Designing a minibinder against a schistosome DUF3421 protein

The target is a DUF3421 domain-containing protein from Schistosomatidae, possibly a single domain of the full protein. The site combines a helix near its N-terminus with neighboring strands and loops.

Target sequence: MKHVNMEIYLLMAKIGKSVQIPLSWIPQSHGKYPENAISVGDGVFVVRSRFLNEMLPGKLVPKEGKCYCSHGGEEIELTEYEVLCDTSLHELGKGYEWVKSSGGEYPKRAIIAGIGSDGKPLYIAKGYVENNVCVGKLHEGHVCAYMPWGRRENPISDYEVLVWKKIKN

Starting binder, 81 residues: QSVKQFVKFLLNALEQRAENSDDEQFKKALIEIMKILEKMLKETTNETDKQDIIIAKAQALQMVDFSGDEDGYKEIKELMN

Folding the sequences together gives this model.
């Protein structure tokens, strides 16, 4: 560990001086969010939060002072979360985009927010439930995305997936 | 330093490197970082720390296009076991 840490430290110091970080997960709580938080509209933001042994993507509703994730058929309410923030240089364009997908499909470079209890990735999806914009999860191997709404985990077949967009200099 | 901070630092450095580096240099750095993450995962008993390391490994692997570099891909896949 000690020897390995030194090599990584030197490599990261060298890399870190010359590159930009397009996205960052910023710890927040109780409805708070940084100015550069990524919104999906209607005062709803992209977050992830720990629940049991998973890191779940979900939605932040600042007016309600909490975030919501979906798990096990239920909408899970949490007050501690990480907000996804745009930390890119604006002149280089955004380092991400939303891509329409369906049926459990997702584009290459879909952002991984967490790993499910089955060891498979959880991707970030947005969509609508009863005309309300939601952020939820797309679980690798499943045939739909799941959105927290109305105290339930809502399966939806048509959604958008948040994807890394390669920024060229 | 905590595992979470260390893993976040690694991922941020890799993301920046992917945009600005020679593919060969980046893949070498990724392989070394994957070896370190796998070693950390084997030594860690805290479940939250394990989860952070597993997410970091998956995200780091996703950053690389391995088209035409099957040896590099195979080496990284073996480290994930």
């Amino acid at each position: 560990m000690k020897h390995v840490n030194m090599e990584i430290y030197l490599l990261m110091a060298k890399i870190g001086k010359s590159v930009q970080i397009p996205l960052s997960w910023i710890p927040q709580s109780h409805g708070k969010y940084p100015e550069n938080a990524i919104s999906v509209g209607d005062g709803v933001f992209v977050v992830r939060s720990r629940f049991l042994n998973e890191m779940l993507p979900g939605k932040l509703v600042p007016k309600e002072g909490k975030c919501y994730c979906s798990h096990g058929g239920e909408e899970i309410e949490l007050t501690e979360y990480e907000v996804l923030c745009d930390t890119s240089l604006h002149e280089l364009g955004k380092g991400y985009e939303w891509v329409k997908s369906s049926g459990g499909e997702y584009p290459k470079r879909a952002i991984i927010a967490g790993i499910g209890s089955d060891g498979k990735p959880l991707y970030i999806a947005k969509g609508y439930v009863e005309n309300n914009v939601c952020v939820g999860k797309l679980h690798e191997g499943h045939v739909c995305a799941y959105m927290p709404w109305g105290r339930r985990e809502n399966p939806i077949s048509d959604y958008e997936v948040l994807v890394w967009k390669k920024i060229k200099n | 330093q905590s595992v979470k901070q260390f893993v976040k630092f690694l991922l941020n450095a890799l993301e920046q490197r992917a945009e600005n580096s020679d593919d060969e240099q980046f893949k070498k750095a990724l392989i070394e970082i994957m070896k370190i993450l796998e070693k950390m995962l084997k030594e860690t008993t805290n479940e939250t720390d394990k989860q952070d390391i597993i997410i970091a490994k998956a995200q780091a692997l996703q950053m690389v296009d391995f088209s035409g570099d099957e040896d590099g891909y195979k080496e990284i896949k073996e480290l994930m076991n």

All structures and binding changes here come from computation, not from lab measurements. Each step modifies the incumbent, the best design so far, and is compared with it.

Step 1 makes N20Q/A58W, in binder helices 1 and 3. The starting design has no reliable pose, so neither old residue has defined contacts. Here's the takeaway: predicted binding improves greatly, and the variant becomes the incumbent. Q20 finds no lasting partner, while W58 lies against target I112, K120 and P121 and hydrogen bonds to the G119 backbone. Covering this largely nonpolar patch probably anchors helix 3, though neither substitution is tested alone.

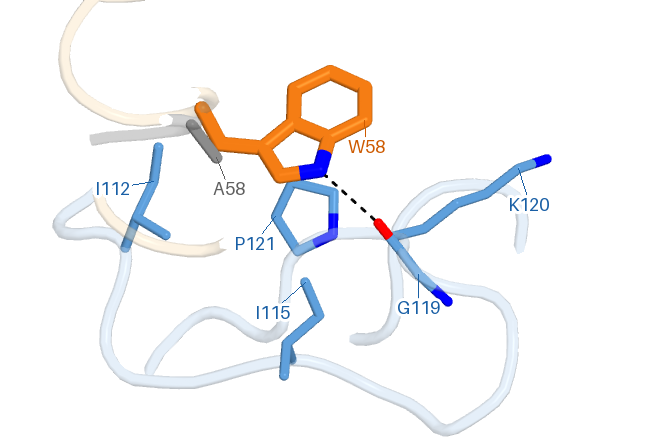
A58W beside target I112, G119, K120 and P121, with the old side chain gray, the new one orange and target residues blue. Here and below, any dashes link polar atoms that lie close in one sampled model; the description keeps to bonds found in a majority of the models.

Step 2 makes E19D in helix 1, where the glutamate forms a salt bridge with target R109 and touches K166. E19D is a large predicted loss for binding. D19 keeps only the K166 contact, and binder Q51 and W58 each lose a contact. In this pose, the shorter acid probably cannot reach the arginine.

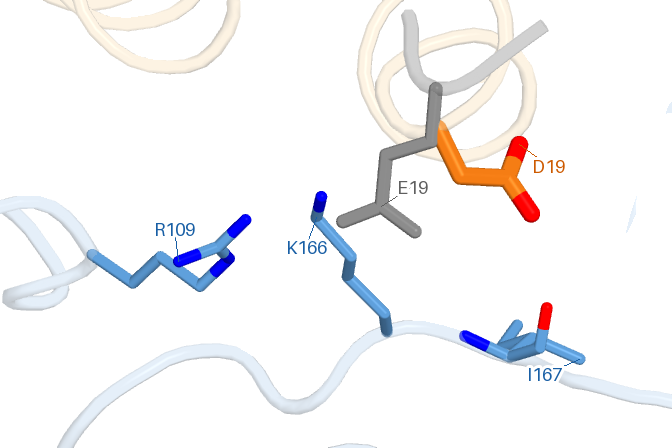
E19D with target R109, K166 and I167.

Step 3 makes F9R/D52W. Binder F9 rests on target M12 and V19, and binder D52 pairs with target R50. This variant should bind far less avidly than the incumbent. No dependable pose remains. Putting a charge on a nonpolar patch and removing a salt bridge could each be responsible.

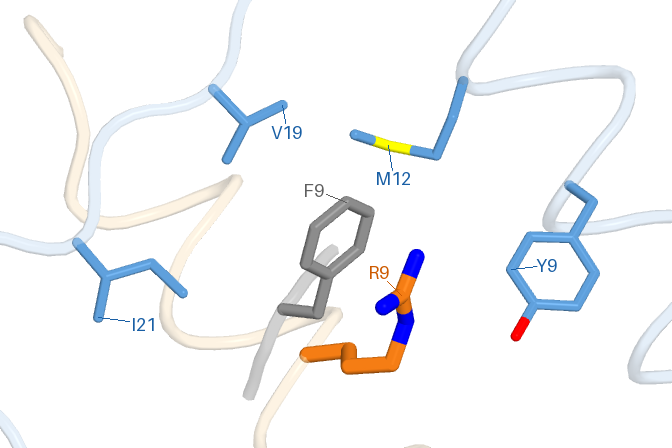
F9R, overlaid on the earlier design's pose, with target Y9, M12, V19 and I21.

Step 4 makes F66E in helix 3, where the ring lies against target R109 and W164. Predicted binding improves, and F66E is kept. E66 touches target K108 and forms a salt bridge with R109, so an acid seems to suit this basic loop better than a ring. The pose also shifts: binder F6 and K8 gain contacts while L10, A13 and Q16 lose some.

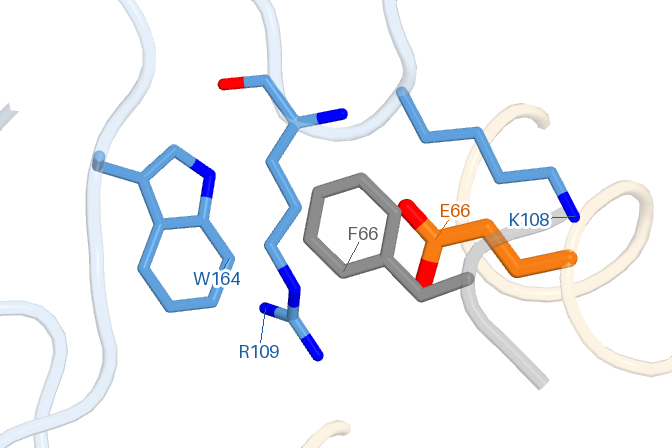
F66E with target K108, R109 and W164.

Step 5 makes Q51T. The glutamine, in helix 3, contacts target M55 and I115 and hydrogen bonds to the I115 backbone. Q51T is roughly binding-neutral in the prediction and is not kept. T51 retains both packing contacts and hydrogen bonds to target R50 instead, plausibly an even trade.

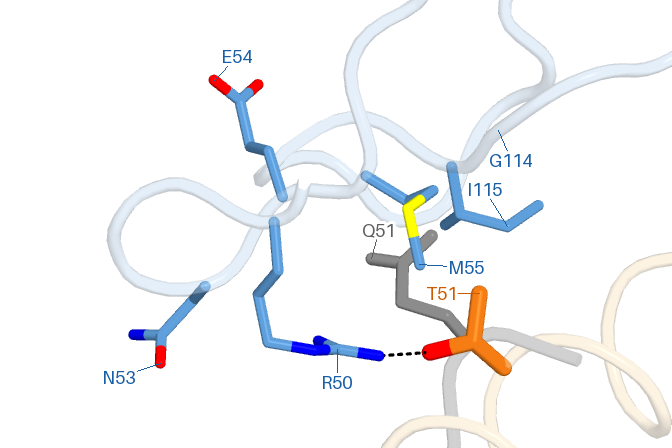
Q51T with target R50, M55 and I115.

Step 6 makes K4N/E32D/E66Q. Binder K4 pairs with target E82 but sits near R48, binder E32 touches target I8 near E7, and binder E66 pairs with target R109. The variant should bind less avidly than the incumbent. In a shifted pose, N4 has no stable contact, D32 grazes target L11, and Q66 touches R109 without a salt bridge. The two lost charge pairs may outweigh any relief from repulsion.

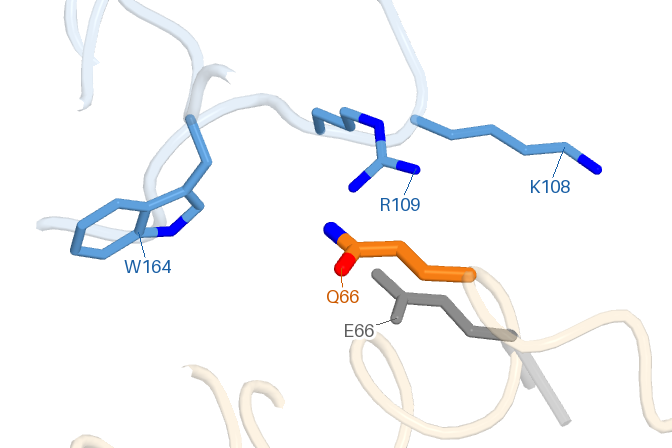
E66Q with target K108, R109 and W164.

Step 7 makes K8R/E19L in helix 1. K8 hydrogen bonds to target S24 and the L23 backbone, and E19 now pairs with target K166. Predicted binding deteriorates sharply. R8 only brushes target W25, L19 hardly reaches K166 and I167, and binder E15 also loses its K166 salt bridge. Losing so many polar links is the likely cause.

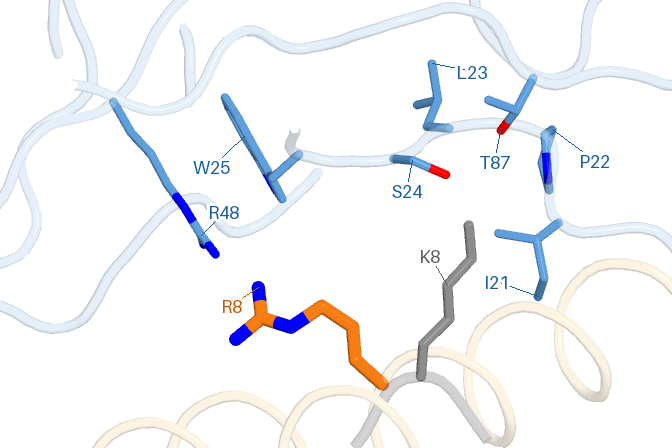
K8R with target L23, S24 and W25.

Step 8 makes E47D/Q59V in helix 3. E47 lies against target R50, and Q59 skims target I21, I112 and W164. The pair is a predicted loss for binding. D47 loses touch with the target, V59 packs against I112, and the pose moves, costing binder K8 its hydrogen bonds. The added nonpolar contact apparently does not compensate.

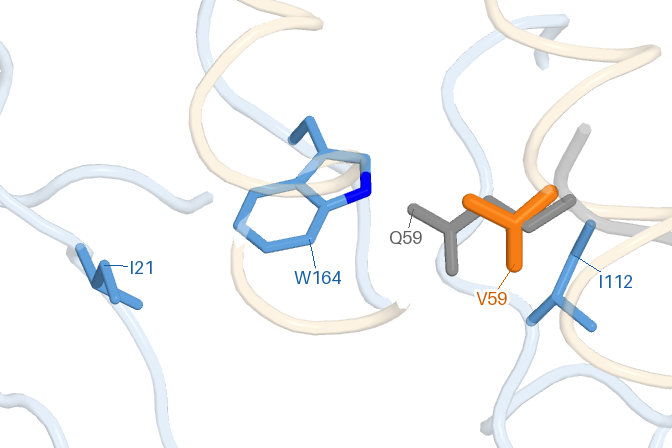
Q59V with target I21, I112 and W164.

Step 9 makes F9G/I33F/E47K. Binder F9 covers target Y9 and M12, binder I33 touches target I8, and binder E47 touches target R50. The variant is expected to bind less avidly than the incumbent. The pose shifts, with F33 meeting target L11, K47 hydrogen bonding to target N53 and the L52 backbone, and G9 contacting nothing. Glycine removes a nonpolar anchor and tends to destabilize helices, making it a plausible but unproven cause.

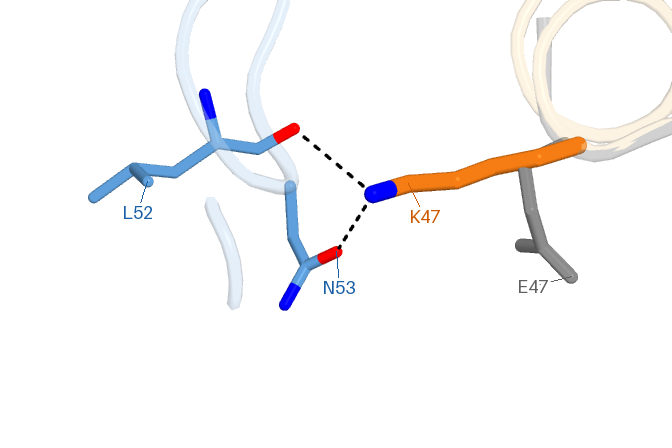
E47K with target L52 and N53, the old binder overlaid on the new pose.

Step 10 makes R17F/Q62R. Binder R17 rests on target I15, and binder Q62 on target I112. Predicted binding holds about steady, and the incumbent stays. F17 reaches target L11 as well as I15, but R62 only grazes I112 and Y123, and binder E66 loses its R109 salt bridge. Gains and losses may cancel.

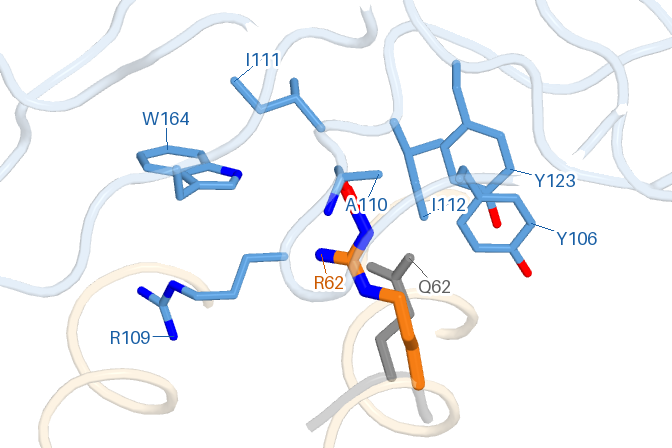
Q62R with target R109, I112 and Y123.

Step 11 makes L10M/N12A/E19D in helix 1. L10 hardly reaches target I8, N12 touches target Q20 and hydrogen bonds to the I21 backbone, and E19 pairs with target K166. The trio is a predicted gain for binding, and all three carry forward. M10 settles against target I8, L11 and M12, while A12 and D19 make only faint contacts. Binder A13 gains packing on target V19, and binder Q16 a hydrogen bond to the target Q20 backbone. Flexible methionine may fit the target helix better, though its share is not isolated. E19D, costly in step 2, is tolerated in this company, perhaps because position 19 no longer pairs with R109.

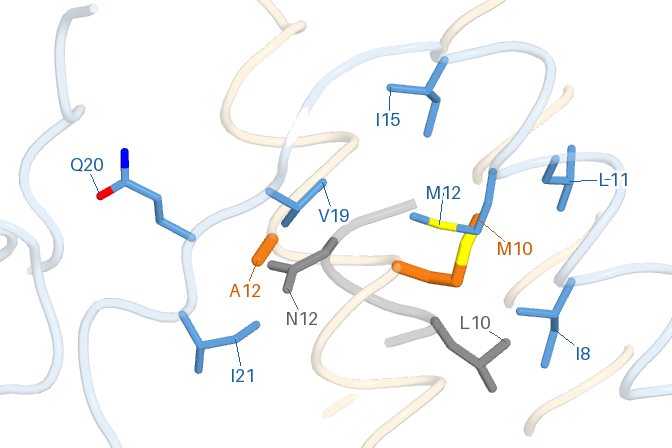
N12A and L10M with target I8, L11, M12, V19, Q20 and I21.

Step 12 makes Q62Y, replacing a glutamine that now hydrogen bonds to the backbone of target A110. The variant should bind far less avidly than the incumbent. Y62 packs against target I112 and hydrogen bonds to Y123, but the A110 bond goes, as does the packing of binder E66 on target R109. A rigid ring may fit beside this loop less easily than flexible glutamine or arginine.

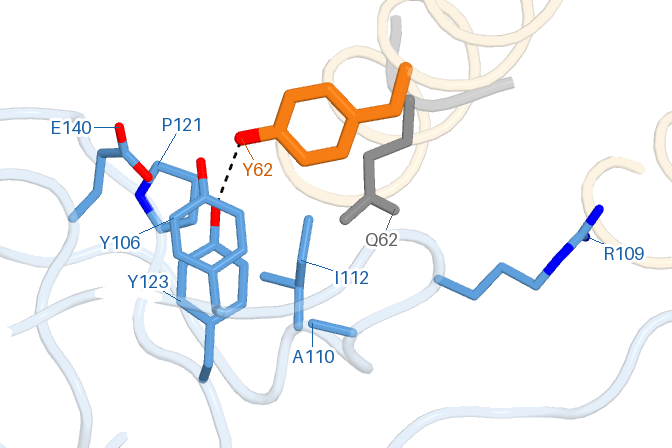
Q62Y with target R109, A110, I112 and Y123.

Step 13 makes F6L/K8M/E66A. Binder F6 covers target I8, Y9 and M12, binder K8 touches target I21, and binder E66 pairs with target R109. Predicted binding deteriorates. None of the new side chains holds a contact, so the cost probably reflects lost aromatic packing, the lost salt bridge, or both.

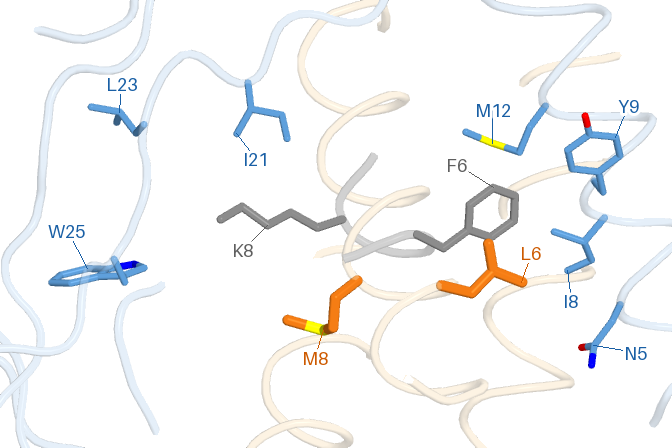
F6L and K8M with target I8, Y9, M12 and I21.

Step 14 makes Q16R in helix 1, where the glutamine hydrogen bonds to the backbone of target Q20. Q16R is a predicted loss for binding. R16 bonds to target S18 instead, and binder M10, A13 and R17 each lose a packing contact. The longer side chain seems to unsettle the helix's fit.

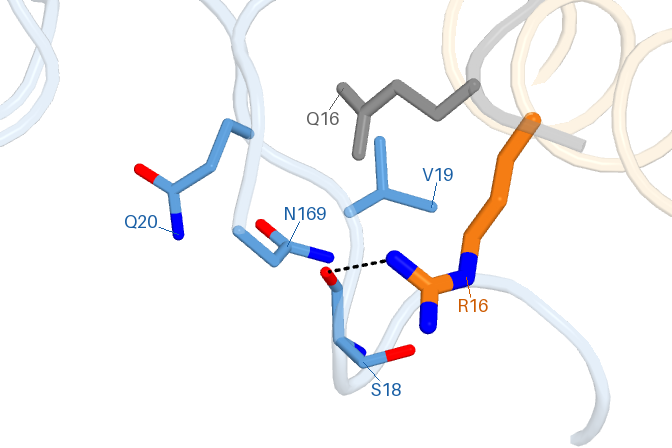
Q16R with target S18, V19 and Q20.

Step 15 makes M10Q, replacing the methionine that lies on target I8, L11 and M12. The variant should bind far less avidly than the incumbent. Q10 retains only M12, and binder Q51 loses contacts too. The two side chains are similar in length, which suggests that nonpolar character is what this patch rewards.

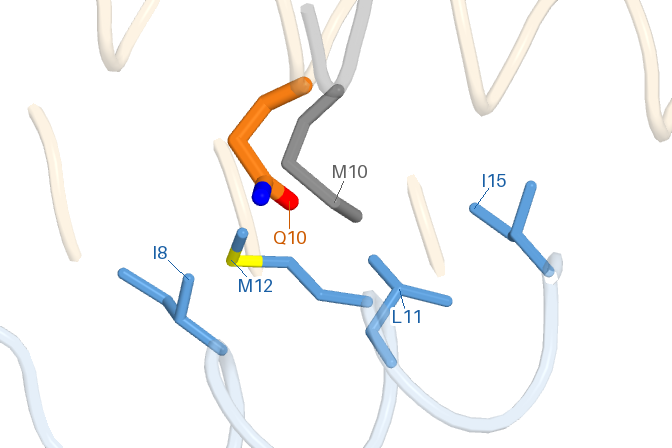
M10Q with target I8, L11 and M12.

Step 16 makes T48N/W58L in helix 3. T48 skims target R50, M55 and E82, while W58 contacts target I112 and P121 and bonds to the G119 backbone. Predicted binding improves, and both substitutions are kept. N48 lies against R50 and hydrogen bonds to it through its own backbone. L58 gives up the G119 bond but adds target I115 to I112 and P121. Leucine may nestle better here, although either substitution could supply the gain.

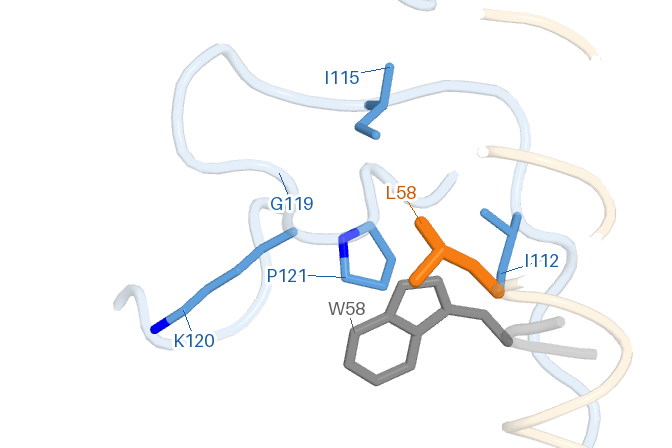
W58L with target I112, I115, G119 and P121.

Step 17 makes E15K/T44A. Binder E15 rests on target W164, and T44, in a binder loop, has no regular partner. The pair is a predicted loss for binding. A44 is likewise out of contact, while K15 still touches W164 but brings a positive charge close to target R109. Repulsion is the likely cost, and binder L58 also slips off target I112.

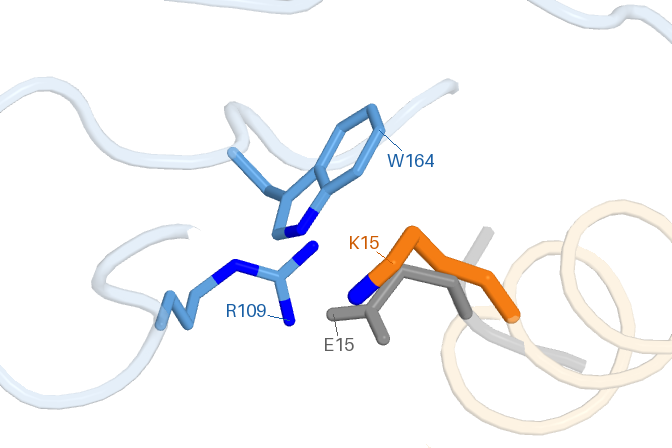
E15K with target R109 and W164.

Step 18 makes Q59I, where the glutamine only brushes target I112 and W164. The variant should bind less avidly than the incumbent. I59 packs against I112, but the pose shifts and binder L58 loses that same residue, while Q16 and Q51 also shed contacts. As with valine in step 8, a branched nonpolar side chain here seems to disturb more than it adds.

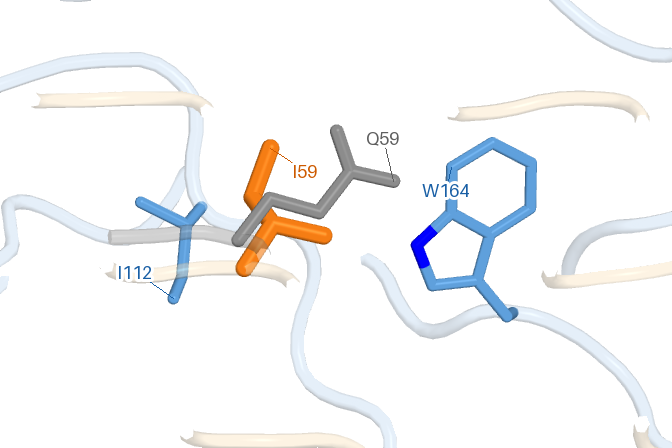
Q59I with target I112 and W164.

The best design is the one from step 16, carrying L10M/N12A/E19D/N20Q/T48N/A58L/F66E relative to the start. Its modelled interface is confident, and its predicted binding is far better than the starting design's.

Final binder: QSVKQFVKFMLAALEQRADQSDDEQFKKALIEIMKILEKMLKETTNENDKQDIIIAKLQALQMVDESGDEDGYKEIKELMN

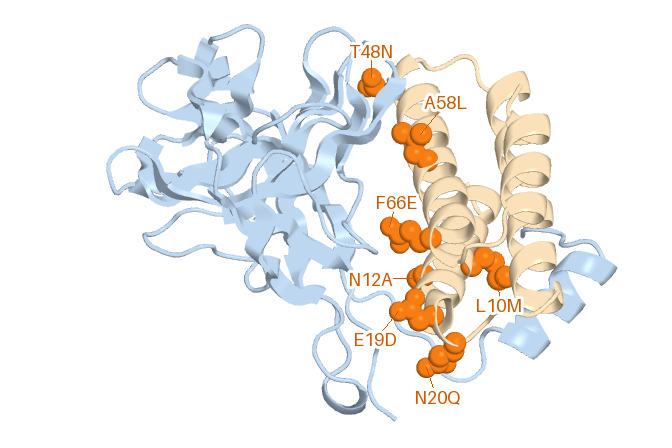
The final complex, with the target pale blue, the binder pale orange and side chains that differ from the start as orange spheres.

The predictions favor a binder that covers two nonpolar patches. On helix 1, F6, F9, M10 and A13 cover target I8, M12 and V19, with methionine much preferred to glutamine at 10. The case for the two phenylalanines rests on combined substitutions. On helix 3, I54, I55 and L58 cover target M55, I112, I115 and P121, and leucine is large enough at 58.

Around these patches, the predictions favor glutamines at binder positions 16 and 62, which hydrogen bond to the target backbone, and a polar residue at 51, where glutamine and threonine perform alike. Binder N48 and D52 engage target R50, and acids at binder positions 15, 19 and 66 suit the basic surface formed by target K108, R109 and K166. The changes to avoid are arginine at 16, tyrosine at 62, branched nonpolar residues at 59, and probably a positive charge at 15 or loss of the acid at 66. A new contact is worth little if it displaces the ones around it.